# Fitting a helical minibinder to molybdopterin adenylyltransferase

The site on this Actinomycetes molybdopterin adenylyltransferase poses a problem of mixed chemistry. One exposed helix presents valine, methionine and alanine alongside arginines, a glutamate and a serine, and more arginines lie on the neighboring strand and loop. A binder has to cover the nonpolar surface while leaving each charged group either a partner or access to water.

The target sequence is: MLAAVITCSDRAAAGIYPDRSGPLLRESLNGLGFETREPRVVPDNLVMIRAAIREAVASGSRVVLTTGGTGVGPRDVTAEATLDLLACELPGIMEAVRRRGAEKNPHALLSRGLAGVVECAGTRAIIINAPGSEGGASDTIEVAGPLLRHLVEQLDGADH

The starting binder, a helical protein of 93 residues, is: GEEEIDDFVEALVDFKAYLRRNLSNKDELKAFWAIVMAALSKAVEDPENAIDYFDEALEAIKKLPEVKELYDERKGEIDERRDRFRRLLRRAQ

The predicted pose of the binder on its target:
């Protein structure tokens, strides 16, 4: 199964800071048995984020994780970019991620990430918006990671 | 505007999916998308010249031998989508 990671960050895209969360997510997805390509870094821009998500799904990715752009700042648009692409939302996933994160840091409740199903070029895939921090990326994998294979199987019509 | 750019990029994503299924040279596939994303990056920073950035991108992708061959097999489909993009973008301005 193919997976993709997209880092949404103006500063990482400009080369100002290294992307630490993208490689963490890639390594975690590989550990779960996905073939995960190199993380793609894009600025905090609606059109560029949507283009990256669509491209990943059109290239055969069954799981797409984004990281970053999930706060309430004026440049935080990853949830909005994702919402326009969703065929349906899976709200329980990010609810559980936020609750897990809030046990350690109450600011986790401020994250606006979404999870759901996206369809592009005849491929249906799972999209999840992880927070930009390494801690938030780890929380996302801890909660959602065990669900990913089952979700992809459901997209393919598996009987459970 | 932003809607017109997004619509044209969707056509390029569809073409990338076609290339992925039909192209053997994976370096050309990477180059194709890098060219598209560079043009998109310029277009979002400078929307008034978006048409020029994508025209330059299309000229650059036609220099990739396998991509050009597959582009020509589509009998002008991408050119038609670019012409629609040009018309709609001019109206929005």
């Amino acid at each position: 199964m193919l997976a993709a990671v997209i880092t949404c960050s103006d500063r990482a895209a400009a080369g100002i800071y290294p992307d630490r969360s993208g490689p963490l997510l890639r390594e975690s997805l590989n550990g779960l048995g996905f073939e995960t390509r190199e993380p793609r870094v894009v600025p905090d821009n609606l059109v560029m984020i949507r283009a990256a998500i669509r491209e990943a799904v059109a290239s055969g990715s069954r799981v797409v994780l984004t990281t970053g752009g999930t706060g309430v700042g004026p440049r935080d648009v990853t949830a909005e970019a994702t919402l326009d692409l969703l065929a349906c939302e899976l709200p329980g996933i990010m609810e559980a991620v936020r609750r897990r994160g809030a046990e350690k840091n109450p600011h986790a409740l401020l994250s606006r990430g979404l999870a759901g199903v996206v369809e592009c070029a005849g491929t249906r895939a799972i999209i999840i918006n992880a927070p930009g921090s390494e801690g938030g990326a780890s929380d996302t994998i801890e909660v959602a990671g065990p669900l990913l294979r089952h979700l992809v199987e459901q997209l393919d019509g598996a009987d459970h | 505007g932003e809607e017109e750019i997004d619509d044209f990029v969707e056509a390029l994503v569809d073409f990338k999916a076609y290339l992925r299924r039909n192209l053997s040279n994976k370096d050309e596939l990477k180059a194709f998308w890098a060219i598209v994303m560079a043009a998109l990056s310029k277009a979002v920073e400078d929307p008034e010249n978006a048409i020029d950035y994508f025209d330059e991108a299309l000229e650059a992708i036609k220099k990739l031998p396998e991509v050009k061959e597959l582009y020509d097999e589509r009998k002008g489909e991408i050119d038609e989508r670019r012409d629609r993009f040009r018309r709609l973008l001019r109206r929005a301005q």

Every structure and outcome described here is computed, and none has been measured in an experiment.

The binder lays two helices on the site. Helix 1 runs along the target helix from V47 to S59, while helix 2 touches the target's N45, V47, M48 and E55. Each variant makes one mutation in the running best, which at first is the starting binder, and is compared with it.

## Along the target helix

W33V replaces a tryptophan on binder helix 2 that rests against the target's E55. With this mutation, the complex is predicted to form far less readily. No reliable placement of the binder emerges, so there are no new contacts to read. Valine has much less reach and surface than an indole ring, and probably cannot fill the same space. W33 stays.

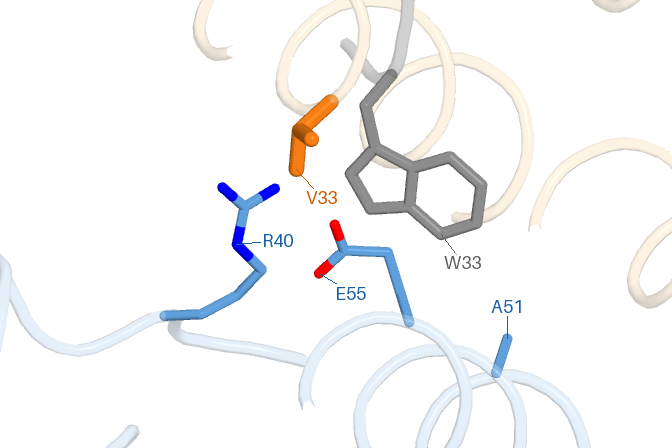
W33V near the target's R40, A51 and E55, with the old side chain in gray, the new one in orange and target residues in blue. Each close-up shows one of several predicted models, with close polar atoms joined by dashes; the description keeps to bonds found in a majority of the models.

D6W changes an aspartate on helix 1 that forms salt bridges with the target's R50 and R54. The predicted effect on binding is strongly unfavorable. The tryptophan lies against the target's R50, A51 and R54, and the binder's E10 picks up a salt bridge to R54. It is tempting to blame the missing charge, but size and shape change too, and a rigid, bulky ring may simply sit badly here. D6 is kept.

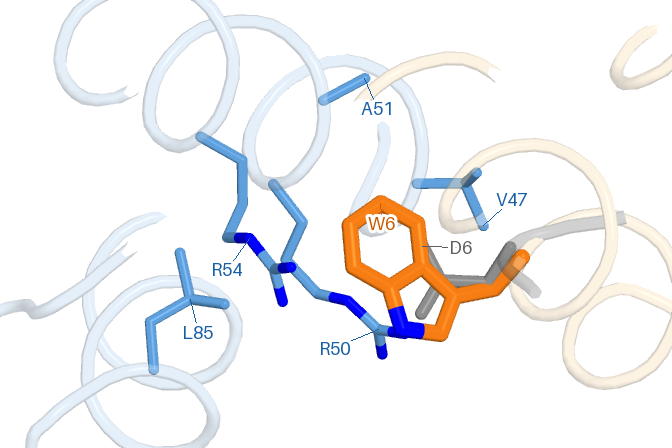
D6W with the target's V47, R50, A51 and R54.

R20K alters a helix 1 arginine that touches the target's S59 and hydrogen bonds to its backbone. In short, binding is expected to stay about the same. Lysine makes both of the same contacts, which suggests that one long cation serves much like another here. The running best keeps R20.

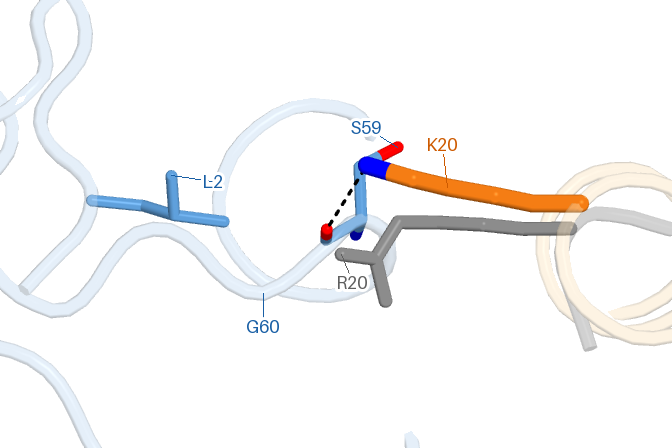
R20K with the target's L2, S59 and G60.

## The neighboring strand and the binder's outer surface

A34D puts a carboxylate on helix 2, where the alanine has no lasting contact with the target. This variant beats the running best on predicted affinity. The aspartate forms a salt bridge with R40 on a target strand, and the gain plausibly comes from adding a complementary charge at a previously idle position. A34D is carried forward.

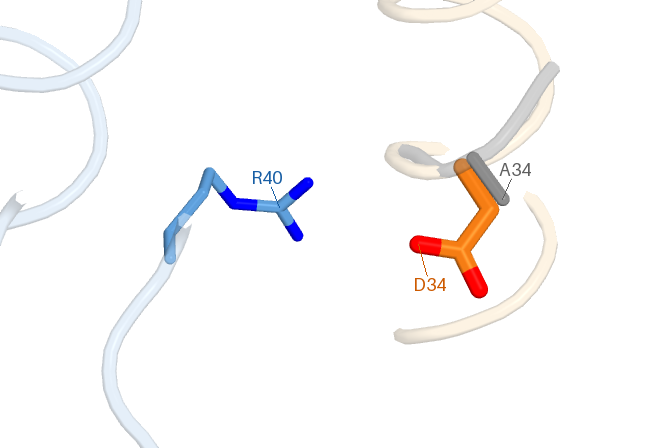
A34D with the target's R40.

K75E reverses a charge on helix 4, at a lysine that does not engage the target. Computed binding shows essentially no change. The glutamate makes no steady contact either, so it is probably too remote for the target's arginines to matter. The mutation is not adopted.

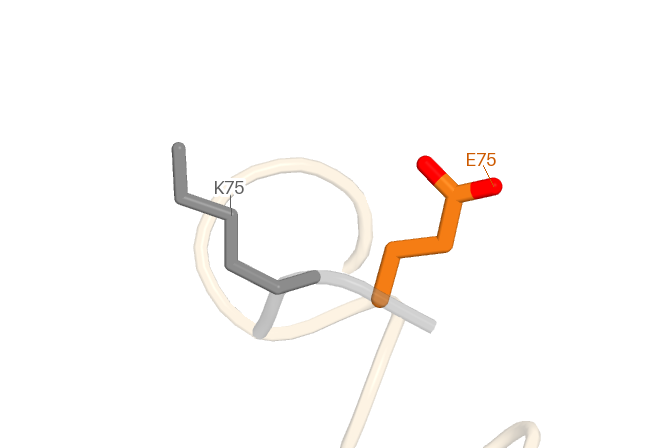
K75E, with no target residue close enough to be drawn.

## The end of the target helix and the charges nearby

R20N shortens and neutralizes the binder's arginine 20, which in the running best only leans on the target's S59. The modelled complex strengthens greatly as a result. Asparagine touches S59 and hydrogen bonds to it, and the binder's A17 now meets the target's A58. One reading is that removing a long, charged side chain lets this end of helix 1 settle against the target. R20N joins A34D in the running best.

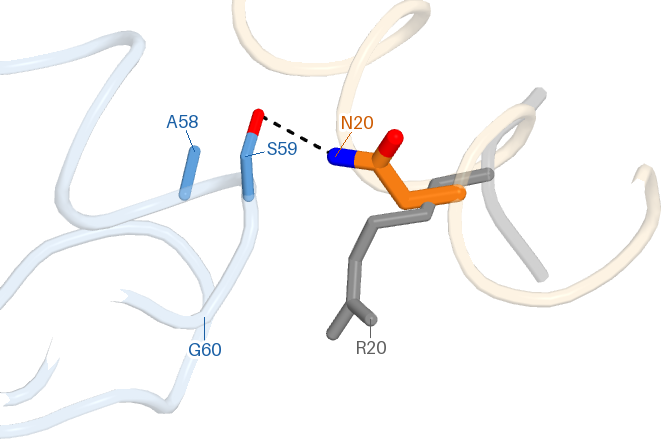
R20N with the target's A58, S59 and G60.

K16R changes a helix 1 lysine that forms a salt bridge with the target's E55, hydrogen bonds to its S59 and lies near the like charge of its R37. After this mutation, the complex is predicted to form about as readily as before. Arginine keeps the salt bridge and remains close to R37, while resting against E55 and S59. The hydrogen bonds from binder positions 16 and 20 to S59 disappear, as does the contact between the binder's A17 and the target's A58. The added packing may offset these losses, or they may matter little. K16 stays.

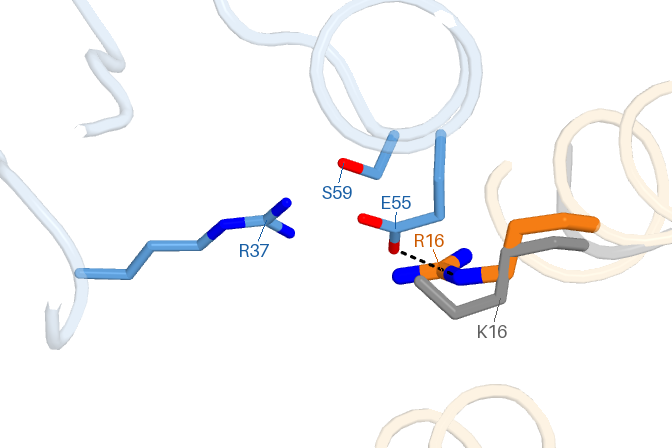
K16R with the target's R37, E55 and S59.

N20E places a negative charge where the binder's asparagine touches and hydrogen bonds to the target's S59. The effect on predicted binding is unfavorable. Glutamate keeps both interactions but brings its charge close to the target's E55. The binder's A17 also loses the target's A58, and its W33 loses a contact that the running best makes with the target's A51. Repulsion between the carboxylates may shift the binder enough to loosen both helices. N20 is retained.

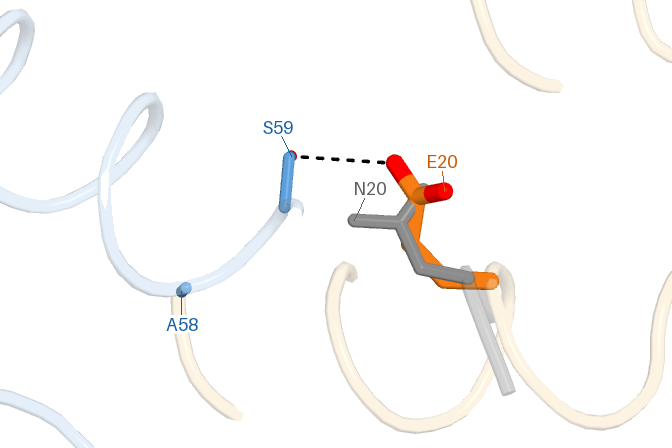
N20E with the target's A58 and S59.

D34Q substitutes a neutral amide for the binder aspartate that pairs with the target's R40. Put briefly, binding is expected to be worse. Glutamine finds no steady partner, and the hydrogen bond from the binder's N20 moves to the backbone of the target's S59. Alanine and glutamine both fall short of aspartate, which points to the negative charge as the useful feature. D34 stays.

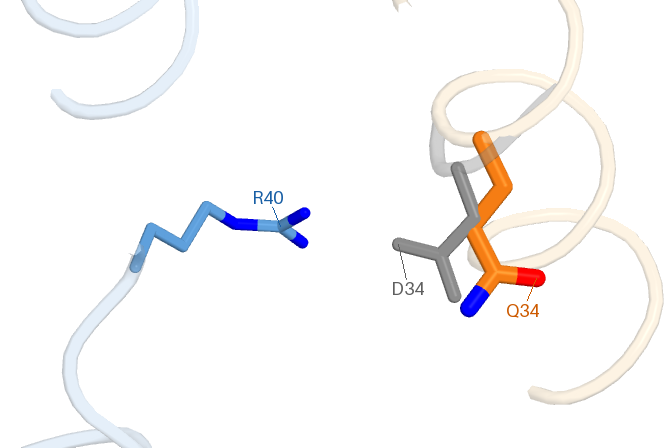
D34Q with the target's R40.

N20H puts an imidazole ring in place of the binder amide that hydrogen bonds to the target's S59. The variant ties with the running best on predicted affinity. Histidine still lies against S59 and bonds to its backbone instead, so the exact hydrogen bond partner seems unimportant. The running best is unchanged.

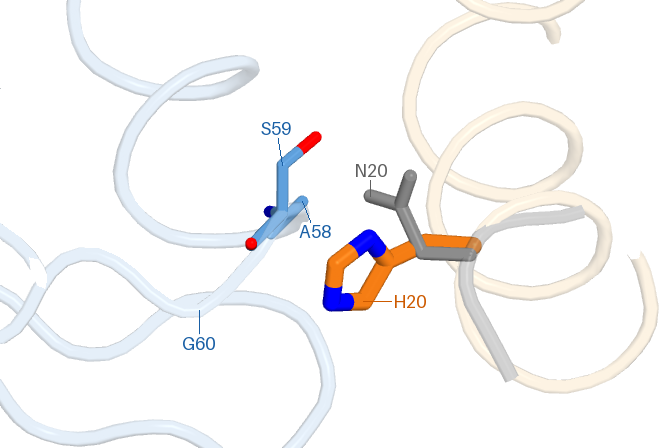
N20H with the target's A58, S59 and G60.

N20Y replaces the same asparagine, beside the target's S59, with a larger aromatic residue. The computed change in binding is negligible. Tyrosine spreads over the target's S59 and G60 without a hydrogen bond, and N20 is kept.

Position 20 shows why a series teaches more than a single mutation. Asparagine, histidine and tyrosine fare alike, glutamate fares worse, and arginine, which lysine matched earlier, fares far worse. The better residues differ in size and hydrogen bonding, so their likeliest shared advantage is that they are polar and essentially uncharged.

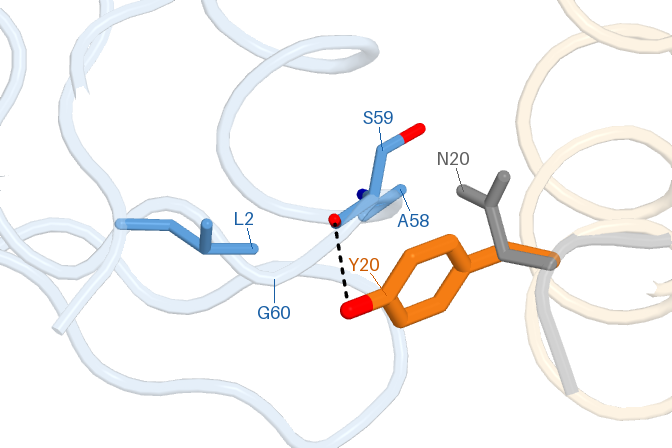
N20Y with the target's L2, A58, S59 and G60.

## The middle of the interface

W33R exchanges the binder's indole, now lying against the target's A51 and E55, for a long cation. The mutation greatly weakens the predicted complex. The binder has no dependable bound position, even though arginine could in principle pair with E55. Since neither a small hydrophobic residue nor a long charged one substitutes, the broad, flat surface of tryptophan is probably what counts. W33 remains.

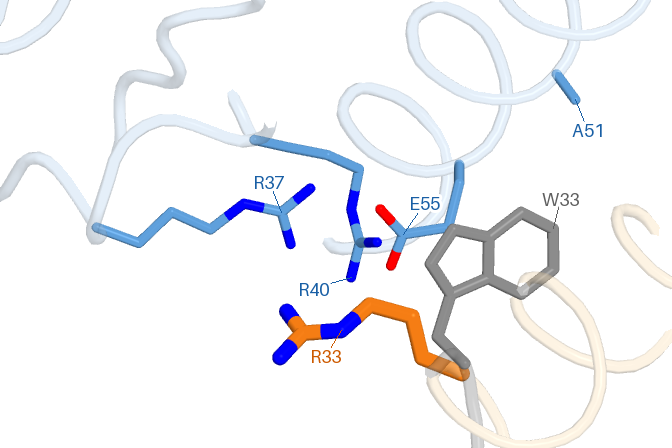
W33R with the target's R37, R40, A51 and E55.

D6R reverses the charge of the binder aspartate that bridges to the target's R50 and R54. Upon this mutation, the modelled complex forms about as readily as before. The new arginine lies against R50 despite their like charges. Elsewhere, the binder's M37 gains contact with the target's M48, and its N20 bonds to the backbone of the target's S59. These gains may compensate, but the salt bridges at position 6 appear dispensable, which makes bulk or shape the better explanation for D6W. The running best keeps D6.

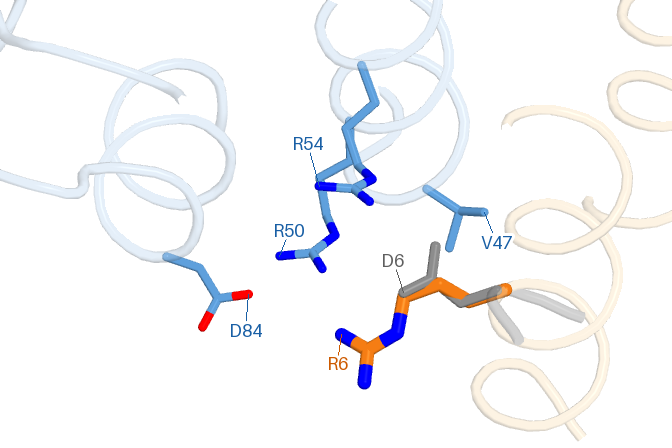
D6R with the target's V47, R50, R54 and D84.

## In and around the nonpolar patch

V44Y enlarges a helix 2 valine that sits against the target's N45 and M48. Its predicted effect on binding is strongly unfavorable. Tyrosine keeps those neighbors, reaches the target's P43 and hydrogen bonds to its R75. At the far end of the interface, the binder's A17 leaves the target's A58, while its N20 gains a bond to the A58 backbone. The ring may tilt the binder away from a better fit, and the added contacts evidently do not make up the cost. V44 stays.

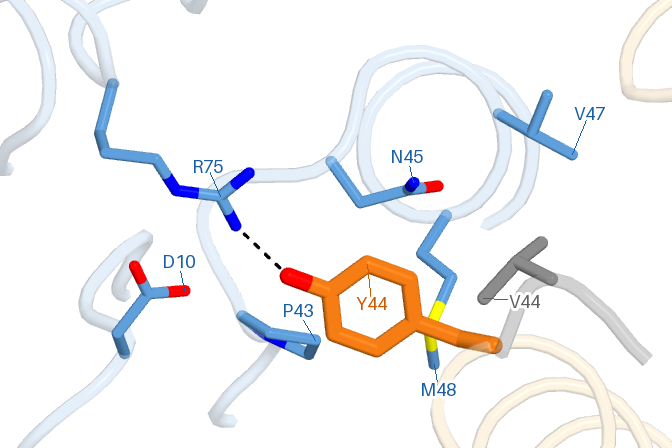
V44Y with the target's P43, N45, M48 and R75.

E2D shortens a glutamate near the start of helix 1 that touches the target's V47. In brief, no real change in binding is expected. Aspartate touches V47 too, suggesting that this peripheral contact does not need the extra methylene group. E2 is kept.

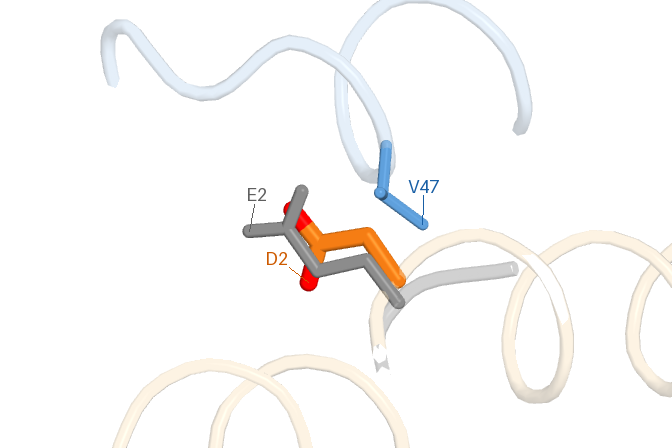
E2D with the target's V47.

V13Y introduces an aromatic ring in the middle of helix 1, where valine lies against the target's R54. The variant loses heavily to the running best on predicted affinity. No trustworthy bound arrangement is found, so contacts cannot explain the result. A reasonable guess is that tyrosine does not fit the space between the helices and holds them apart. V13 remains.

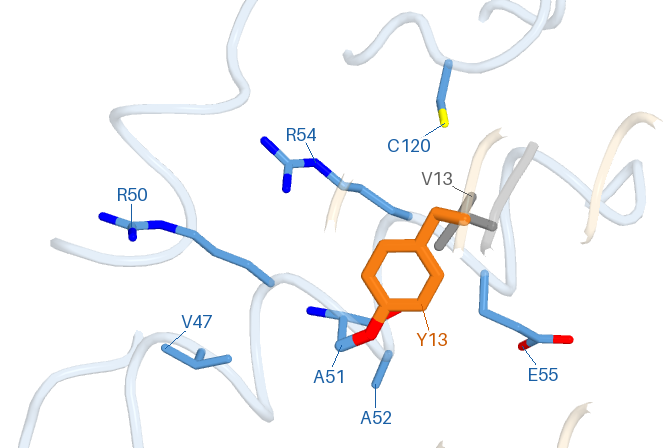
V13Y with target residues including R50, A51, R54, E55 and C120.

M37L swaps a helix 2 methionine, which touches the target's R40 in the running best, for a branched residue of similar size. Computed binding decreases. Leucine still touches R40, but the binder's W33 loses contact with the target's A51. Position 37 lies one helical turn from W33, so the flexible, unbranched methionine may help the tryptophan seat itself. M37 is retained.

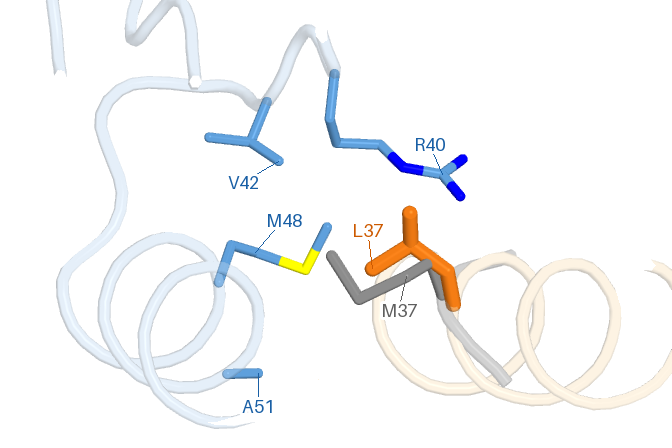
M37L with the target's R40, V42, M48 and A51.

## The interface as a whole

The best design overall carries A34D and R20N. It is predicted to bind far better than the starting binder, and its interface is modelled with confidence.

Its sequence is: GEEEIDDFVEALVDFKAYLNRNLSNKDELKAFWDIVMAALSKAVEDPENAIDYFDEALEAIKKLPEVKELYDERKGEIDERRDRFRRLLRRAQ

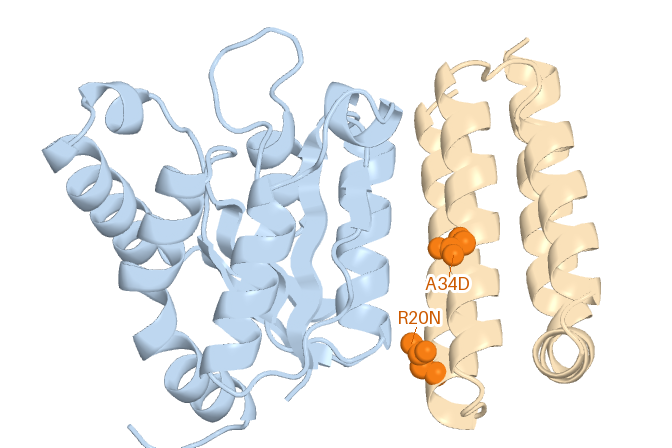
The whole final complex, with the target in pale blue, the binder in pale orange and the side chains changed by R20N and A34D as orange spheres.

The predictions favor a binder whose central packing is closely matched to the target helix. That means tryptophan at binder position 33 against the target's A51 and E55, a flexible methionine at 37 beside its R40, and compact valines at 13 and 44, facing its R54 and M48 respectively. The binder's L40 and S41 also cover the nonpolar patch, though no variant tests them.

Around this center, the predictions favor a carboxylate at binder position 34 to pair with the target's R40, and an uncharged polar residue at 20 beside its S59, with asparagine, histidine and tyrosine about equal. They accept either lysine or arginine at binder position 16, either acidic residue at 2, and either aspartate or arginine at 6. They disfavor large aromatic rings at 6, 13 and 44, a charge of either sign at 20, loss of the charge at 34, leucine at 37, and giving up the tryptophan at 33.